# Designing a minibinder against a bacterial peptidase domain

A tryptophan on a strand of the target, a bacterial Peptidase S24/S26A/S26B/S26C domain-containing protein, is the landmark of this site. Leucines, valines and arginines lie nearby, and the starting design, a helical minibinder, rests against it.

Target sequence: MDERQWAIVAVDALARGEVVQVRPRGHSMRGRIEDGSRVTLAPCLPDDLAVGDVVLARVRGWLLVLHQIVDIQAGRFQIGTTSGRIDGWVSAADIVGRVIAVEESDESFHEI

Starting binder: NEESEKNMTPEQRREFRRLLRELKRLMAIGRRLDKSDSKGAKAAYKATTARAREVSTRMIELNPDYDPEEEFLANQ

In silico complex, binder last:
């Protein structure tokens, strides 16, 4: 499976102003978004963003991440993981979309 | 990520490793430029990050299982 295909699909859809569902891979958002969860991303306005929001953002000018806003200052957004790692500060132009829903896998229910 | 490299030809693996070294260098340069107040630092930062995007895109094309986020976090 392509580890970054979900991000490419999301960027294309969000650039067209569309809501999109993807299944992100990785553990950087453990505790909020588990690996393989179905995530719904929507276009967003900078004024609607708040600390705690999970966003698809381009950090350091090149890397797309699905991480959380941990601080907002003077129209810029600090991006980080649930483990407390800080990616850096980004502008509103670097935020591609916002998570509006997370649906965890129901595979754990079948194990009971 | 040695297991993801197994799906490449020897030529593709050499290109991928070359690109990985370049990406690590670009990240280090970008960190320095981001802190700099010198004239031209912002333009150089923009060029550096544009190149990092090109490099990482090519790396993913060669190896679709490559995840640059882990490398990024390790090189903070």
């Amino acid at each position: 499976m392509d580890e970054r295909q979900w991000a490419i699909v999301a960027v294309d859809a969000l650039a067209r102003g569309e809501v999109v569902q993807v299944r992100p891979r990785g553990h950087s958002m453990r505790g909020r978004i588990e690996d393989g969860s179905r995530v719904t991303l929507a276009p967003c306005l900078p004024d609607d963003l708040a600390v705690g929001d999970v966003v698809l953002a381009r950090v350091r000018g090149w890397l797309l991440v699905l991480h959380q806003i941990v601080d907002i200052q003077a129209g810029r957004f600090q991006i980080g993981t649930t483990s407390g790692r800080i990616d850096g500060w980004v502008s509103a132009a670097d935020i591609v979309g916002r998570v509006i829903a997370v649906e965890e896998s129901d595979e754990s229910f079948h194990e009971i | 990520n040695e297991e993801s490299e197994k799906n490449m030809t020897p030529e593709q693996r050499r290109e991928f490793r070359r690109l990985l070294r370049e990406l690590k260098r670009l990240m280090a340069i970008g960190r320095r430029l981001d802190k700099s107040d010198s004239k031209g630092a912002k333009a150089a930062y923009k060029a550096t990050t544009a190149r990092a995007r090109e490099v990482s895109t090519r790396m993913i094309e060669l190896n679709p299982d490559y995840d640059p986020e882990e490398e990024f976090l390790a090189n903070q």

Every structure and outcome here is computed, and none comes from measurement. Each variant makes one swap in the reference, meaning the best binder design so far.

1. Lys42→Arg changes a residue of the binder's third helix that has no lasting contact with the target. Is predicted binding tighter, looser or the same? About the same. Arginine finds no partner either, probably explaining why this exchange of positive side chains matters little.

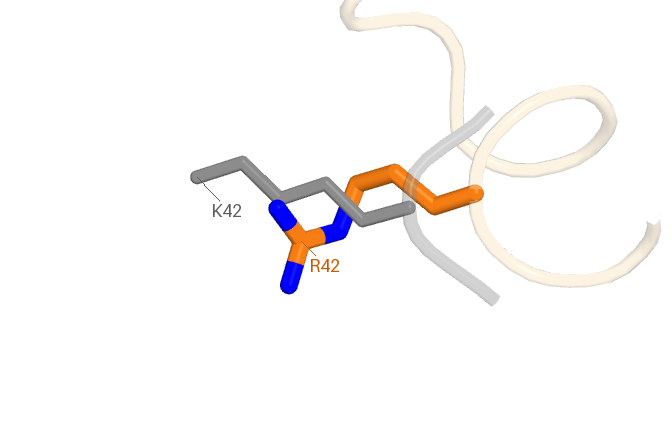
Lys42→Arg is shown with the old side chain gray and the new one orange; target residues, blue in close-ups, are too distant to appear here. Throughout, dashed lines are the polar contacts of just the one model drawn; some don't hold up in repeat predictions, and the text doesn't count them.

2. Pro68→Tyr replaces a fourth-helix proline that rests against target Arg4, Trp62 and Leu63. Does the prediction belong under stronger binder, weaker binder or no change? Stronger binder, and this variant becomes the reference. Tyrosine only grazes target Leu63, but binder Glu69 gains a salt bridge to target Arg85, and binder Leu73 settles on Leu63. Salt bridges to target Arg4 and Arg60 disappear, as does packing on Arg58. The benefit may come indirectly, from how the helix sits.

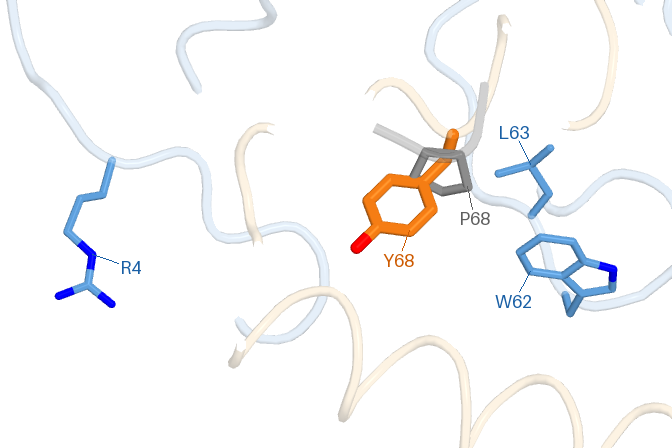
Pro68→Tyr is shown with target Arg4, Trp62 and Leu63.

3. Tyr45→Trp enlarges a third-helix ring that brushes target Arg60. What does it do to predicted affinity? Leaves it about where it is. Tryptophan makes no persistent contact, so its extra surface apparently goes unused.

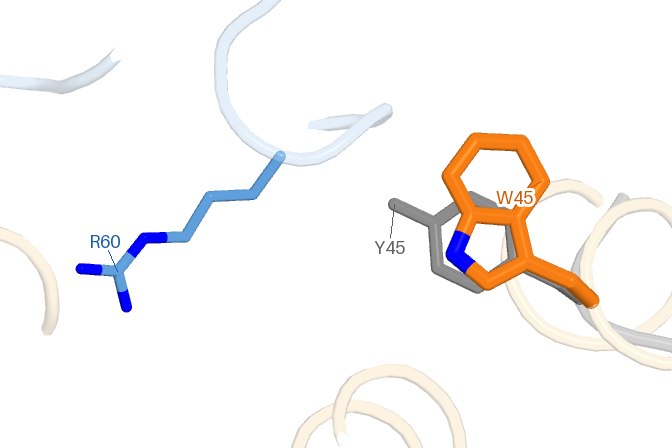
Tyr45→Trp is shown with target Arg60.

4. Gln12→Glu adds a negative charge in the second helix, where glutamine has no stable target partner. Tighter, looser or the same in the model? Much the same. Glutamate also stays out of the interface. The salt bridge from binder Glu69 to target Arg85 is lost, which suggests that this pairing is dispensable.

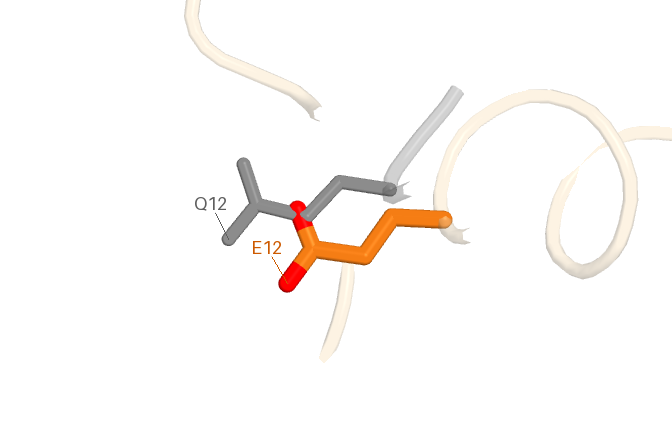
Gln12→Glu is shown with no target residue near enough to draw.

5. Lys6→Glu reverses a first-helix charge that does not engage the target. Which bin fits the prediction: stronger, weaker or no change? No real change. Neither side chain holds a target contact, so the sign of the charge seems unimportant here.

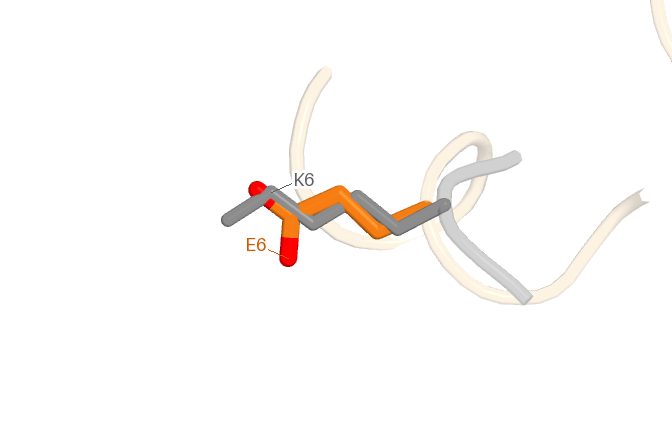
Lys6→Glu is shown with no target residue in range.

6. Met27→Ile alters a second-helix residue lying against target Trp62. What happens to computed affinity? Very little, so methionine stays. Isoleucine also covers the ring, and binder Arg53 regains its packing on target Arg58. Either hydrophobic side chain appears adequate.

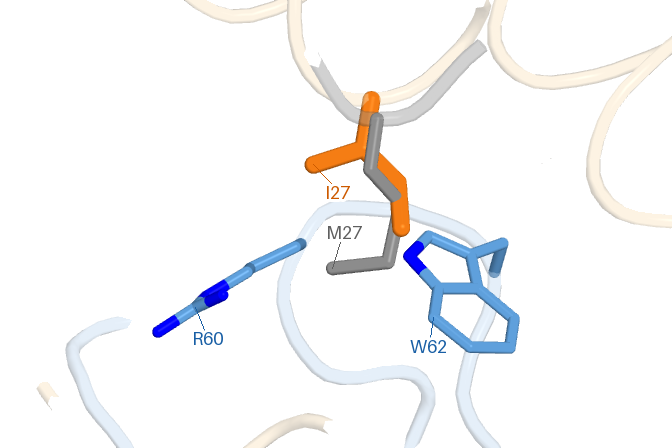
Met27→Ile is shown with target Arg60 and Trp62.

7. Arg31→Gln removes a second-helix charge with no regular target contact. What is the verdict on predicted binding: tighter, looser or the same? Tighter, and Gln31 joins Tyr68 in the reference. Glutamine only skims target Arg60, so the contacts do not explain the gain. Removing a positive charge near that arginine may ease repulsion.

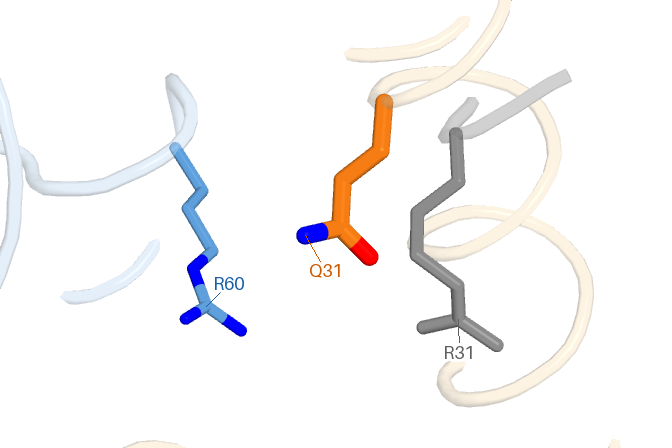
Arg31→Gln is shown with target Arg60.

8. Ala74→Gly trims a residue in the binder's last loop that lightly touches target Arg85. Is the modelled binder stronger, weaker or unchanged? Essentially unchanged. Glycine keeps the faint contact, and binder Gln76 loses a hydrogen bond to target Arg60 at no evident cost.

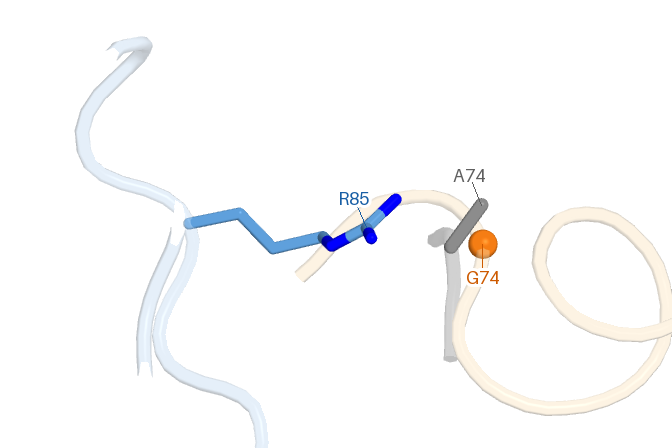
Ala74→Gly is shown with target Arg85.

9. Arg53→Lys replaces a third-helix arginine that hydrogen-bonds to the backbone of target Gly61 and lies against target Trp62 and Arg58, despite the latter's like charge. What does this do to predicted affinity? Reduces it. Lysine just reaches Gly61 and Trp62, and binder Ala52 loses its packing on that ring, although binder Tyr68 gains some. Positive charge alone seems a poor substitute for arginine's flat, hydrogen-bonding tip.

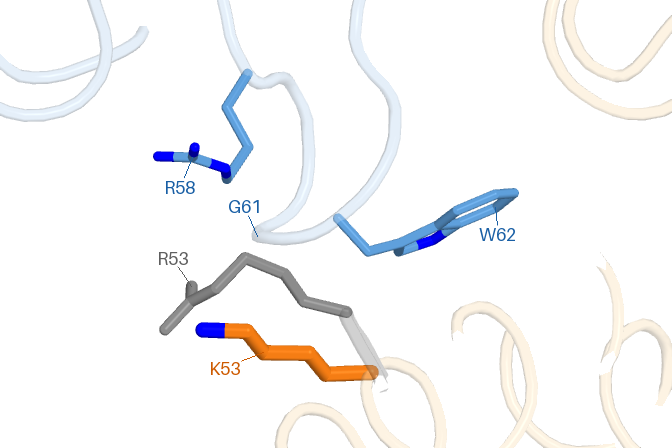
Arg53→Lys is shown with target Arg58, Gly61 and Trp62.

10. Glu69→Trp changes a fourth-helix glutamate that sits against target Val65, hydrogen-bonds to target His67 and pairs with target Arg85. Is binding predicted to be tighter, looser or the same? Far looser. The variant has no reliable placement on the target, so its contacts are unknown. A bulky ring probably cannot fit this partly polar spot or replace the carboxylate's bonds.

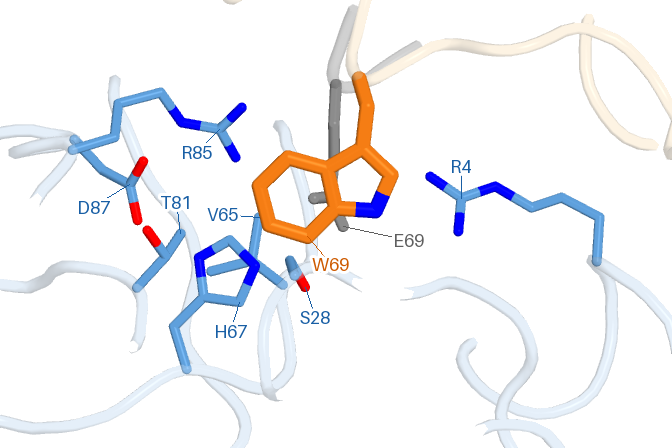
Glu69→Trp is overlaid on the reference's pose, among target residues including Ser28, Val65, His67 and Arg85.

11. Glu69→Asn puts a shorter, neutral side chain where glutamate meets target Val65, His67 and Arg85. Stronger binder, weaker binder or no change? A much weaker binder, by prediction. The binder shifts, and asparagine only brushes target Leu63, Leu64 and Val65. Since both large and small replacements fare badly, glutamate's reach and charge are the likely requirements.

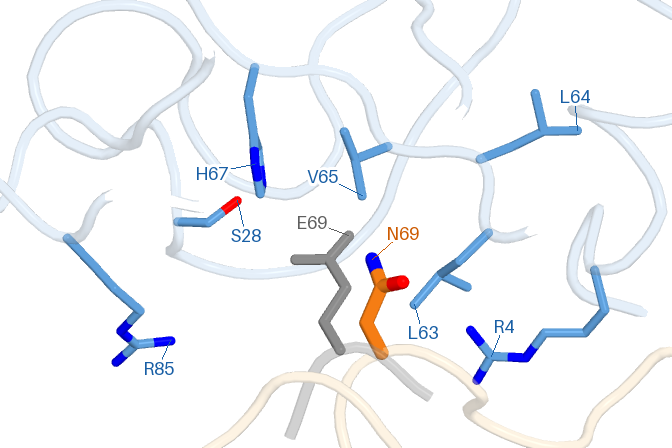
Glu69→Asn is shown among target residues including Leu63, Leu64, Val65, His67 and Arg85.

12. Thr57→Trp enlarges a third-helix residue that just reaches target Ile8. How does expected affinity respond? It hardly moves, and threonine stays. Tryptophan does lie against Ile8, a reminder that an added hydrophobic contact need not improve a design.

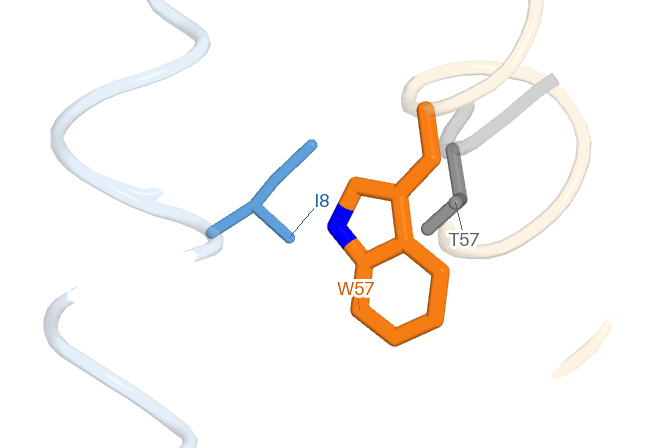
Thr57→Trp is shown with target Ile8.

13. Leu73→Phe replaces a fourth-helix leucine nestled against target Leu63 and Asp87. What is the computed verdict: tighter, looser or the same? Much looser. Phenylalanine keeps Leu63 but trades Asp87 for target Val59 and Arg60. The larger, flat ring may be a poor match for the space that branched leucine fills.

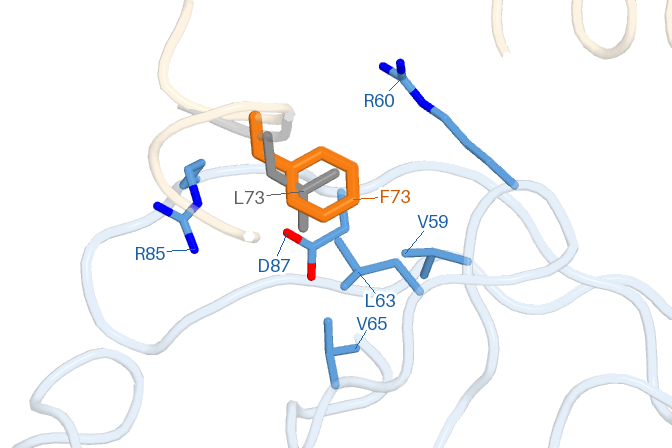
Leu73→Phe is shown among target residues including Val59, Arg60, Leu63 and Asp87.

14. Ser56→Tyr enlarges a small third-helix residue resting on target Trp62. Where does the prediction fall: stronger, weaker or no change? Far stronger, and Tyr56 enters the reference. Tyrosine spans target Trp62, Leu63 and Leu64 and hydrogen-bonds to the Leu64 backbone. Target Arg4 also exchanges its contact with binder Ile60 for packing with binder Pro64 and a salt bridge to binder Asp65. The gain plausibly comes from covering hydrophobic surface while satisfying a polar backbone group.

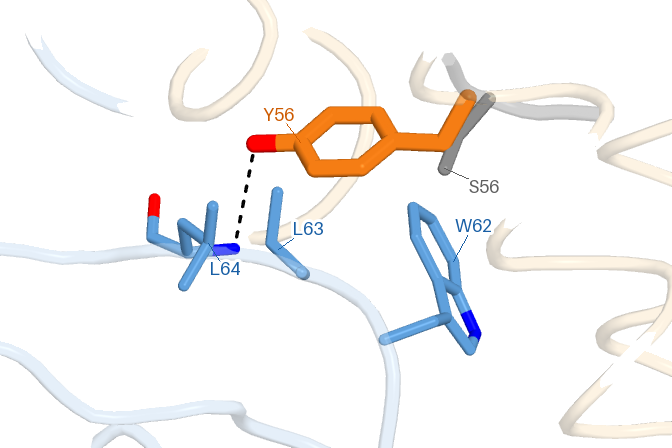
Ser56→Tyr is shown with target Trp62, Leu63 and Leu64.

15. Tyr68→Ile replaces the fourth-helix tyrosine that grazes target Leu63. What does it do to modelled affinity? Reduces it sharply. Isoleucine leans on target Trp62, while binder Met27 loses that ring, and binder Tyr56 loses both its packing on target Leu63 and its hydrogen bond to target Leu64. Proline here also touches Trp62 and also trails tyrosine, so this position may matter mainly through the seating of other residues.

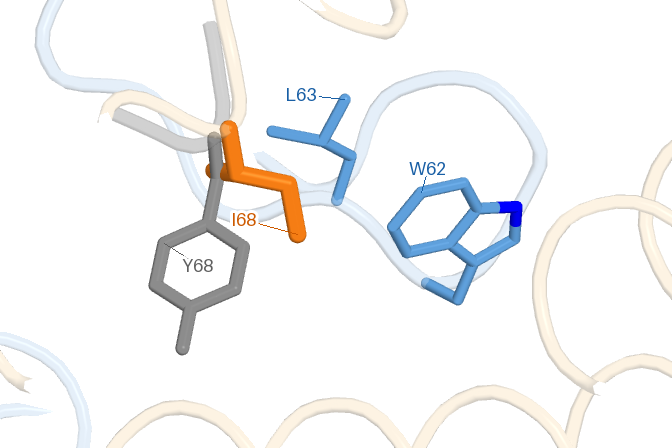
Tyr68→Ile is shown with target Trp62 and Leu63.

16. Arg53→His puts a short ring in place of the arginine that contacts target Arg58, Gly61 and Trp62. Tighter, looser or the same predicted binding? Looser. Histidine makes only glancing contact with Trp62, and binder Pro64 and Asp65 lose their hold on target Arg4. As with lysine, the Gly61 hydrogen bond and close packing are gone, which likely accounts for the decline.

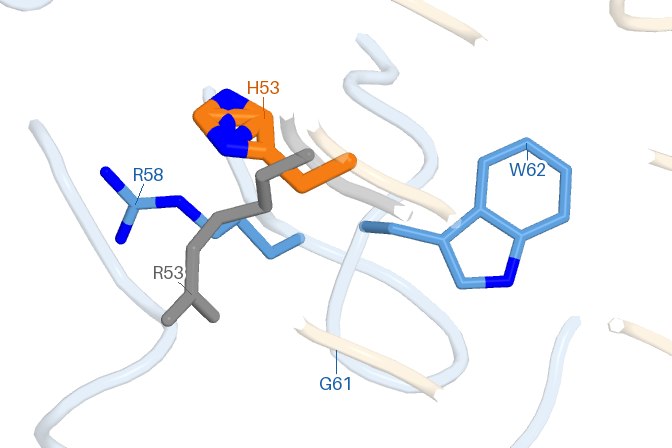
Arg53→His is shown with target Arg58, Gly61 and Trp62.

The best design overall carries Pro68→Tyr, Arg31→Gln and Ser56→Tyr. It is predicted to bind far better than the start, and its interface is modelled with confidence.

Final binder: NEESEKNMTPEQRREFRRLLRELKRLMAIGQRLDKSDSKGAKAAYKATTARAREVYTRMIELNPDYDYEEEFLANQ

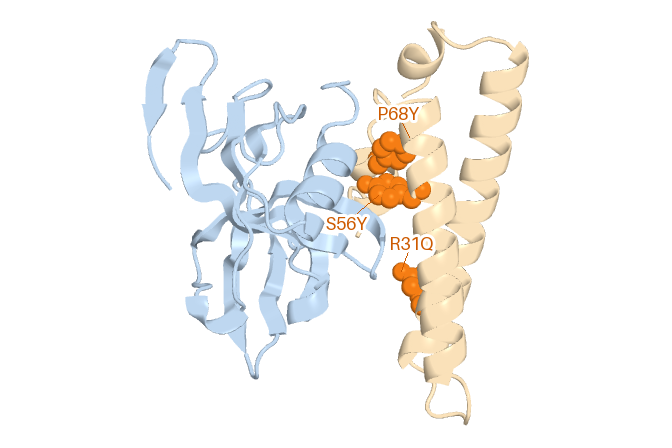
The final complex is shown with the target pale blue, the binder pale orange and the side chains that differ from the start as orange spheres.

The predictions favor a binder that surrounds target Trp62, here with Leu23, Met27, Ala52, Arg53, Tyr56 and Phe72, and anchors that packing with hydrogen bonds. They favor tyrosine at binder position 56 to reach the target's Leu64 backbone, arginine at 53 for its Gly61 backbone, and glutamate at 69 for its His67. Leucine suits binder position 73, tyrosine suits 68, neutral glutamine is preferred to arginine at 31, and either methionine or isoleucine serves at 27.

The swaps tried at binder positions 6, 12, 42, 45, 57 and 74 make little predicted difference. The choices to avoid, according to the predictions, are lysine or histidine at 53 and, above all, isoleucine at 68, tryptophan or asparagine at 69, and phenylalanine at 73.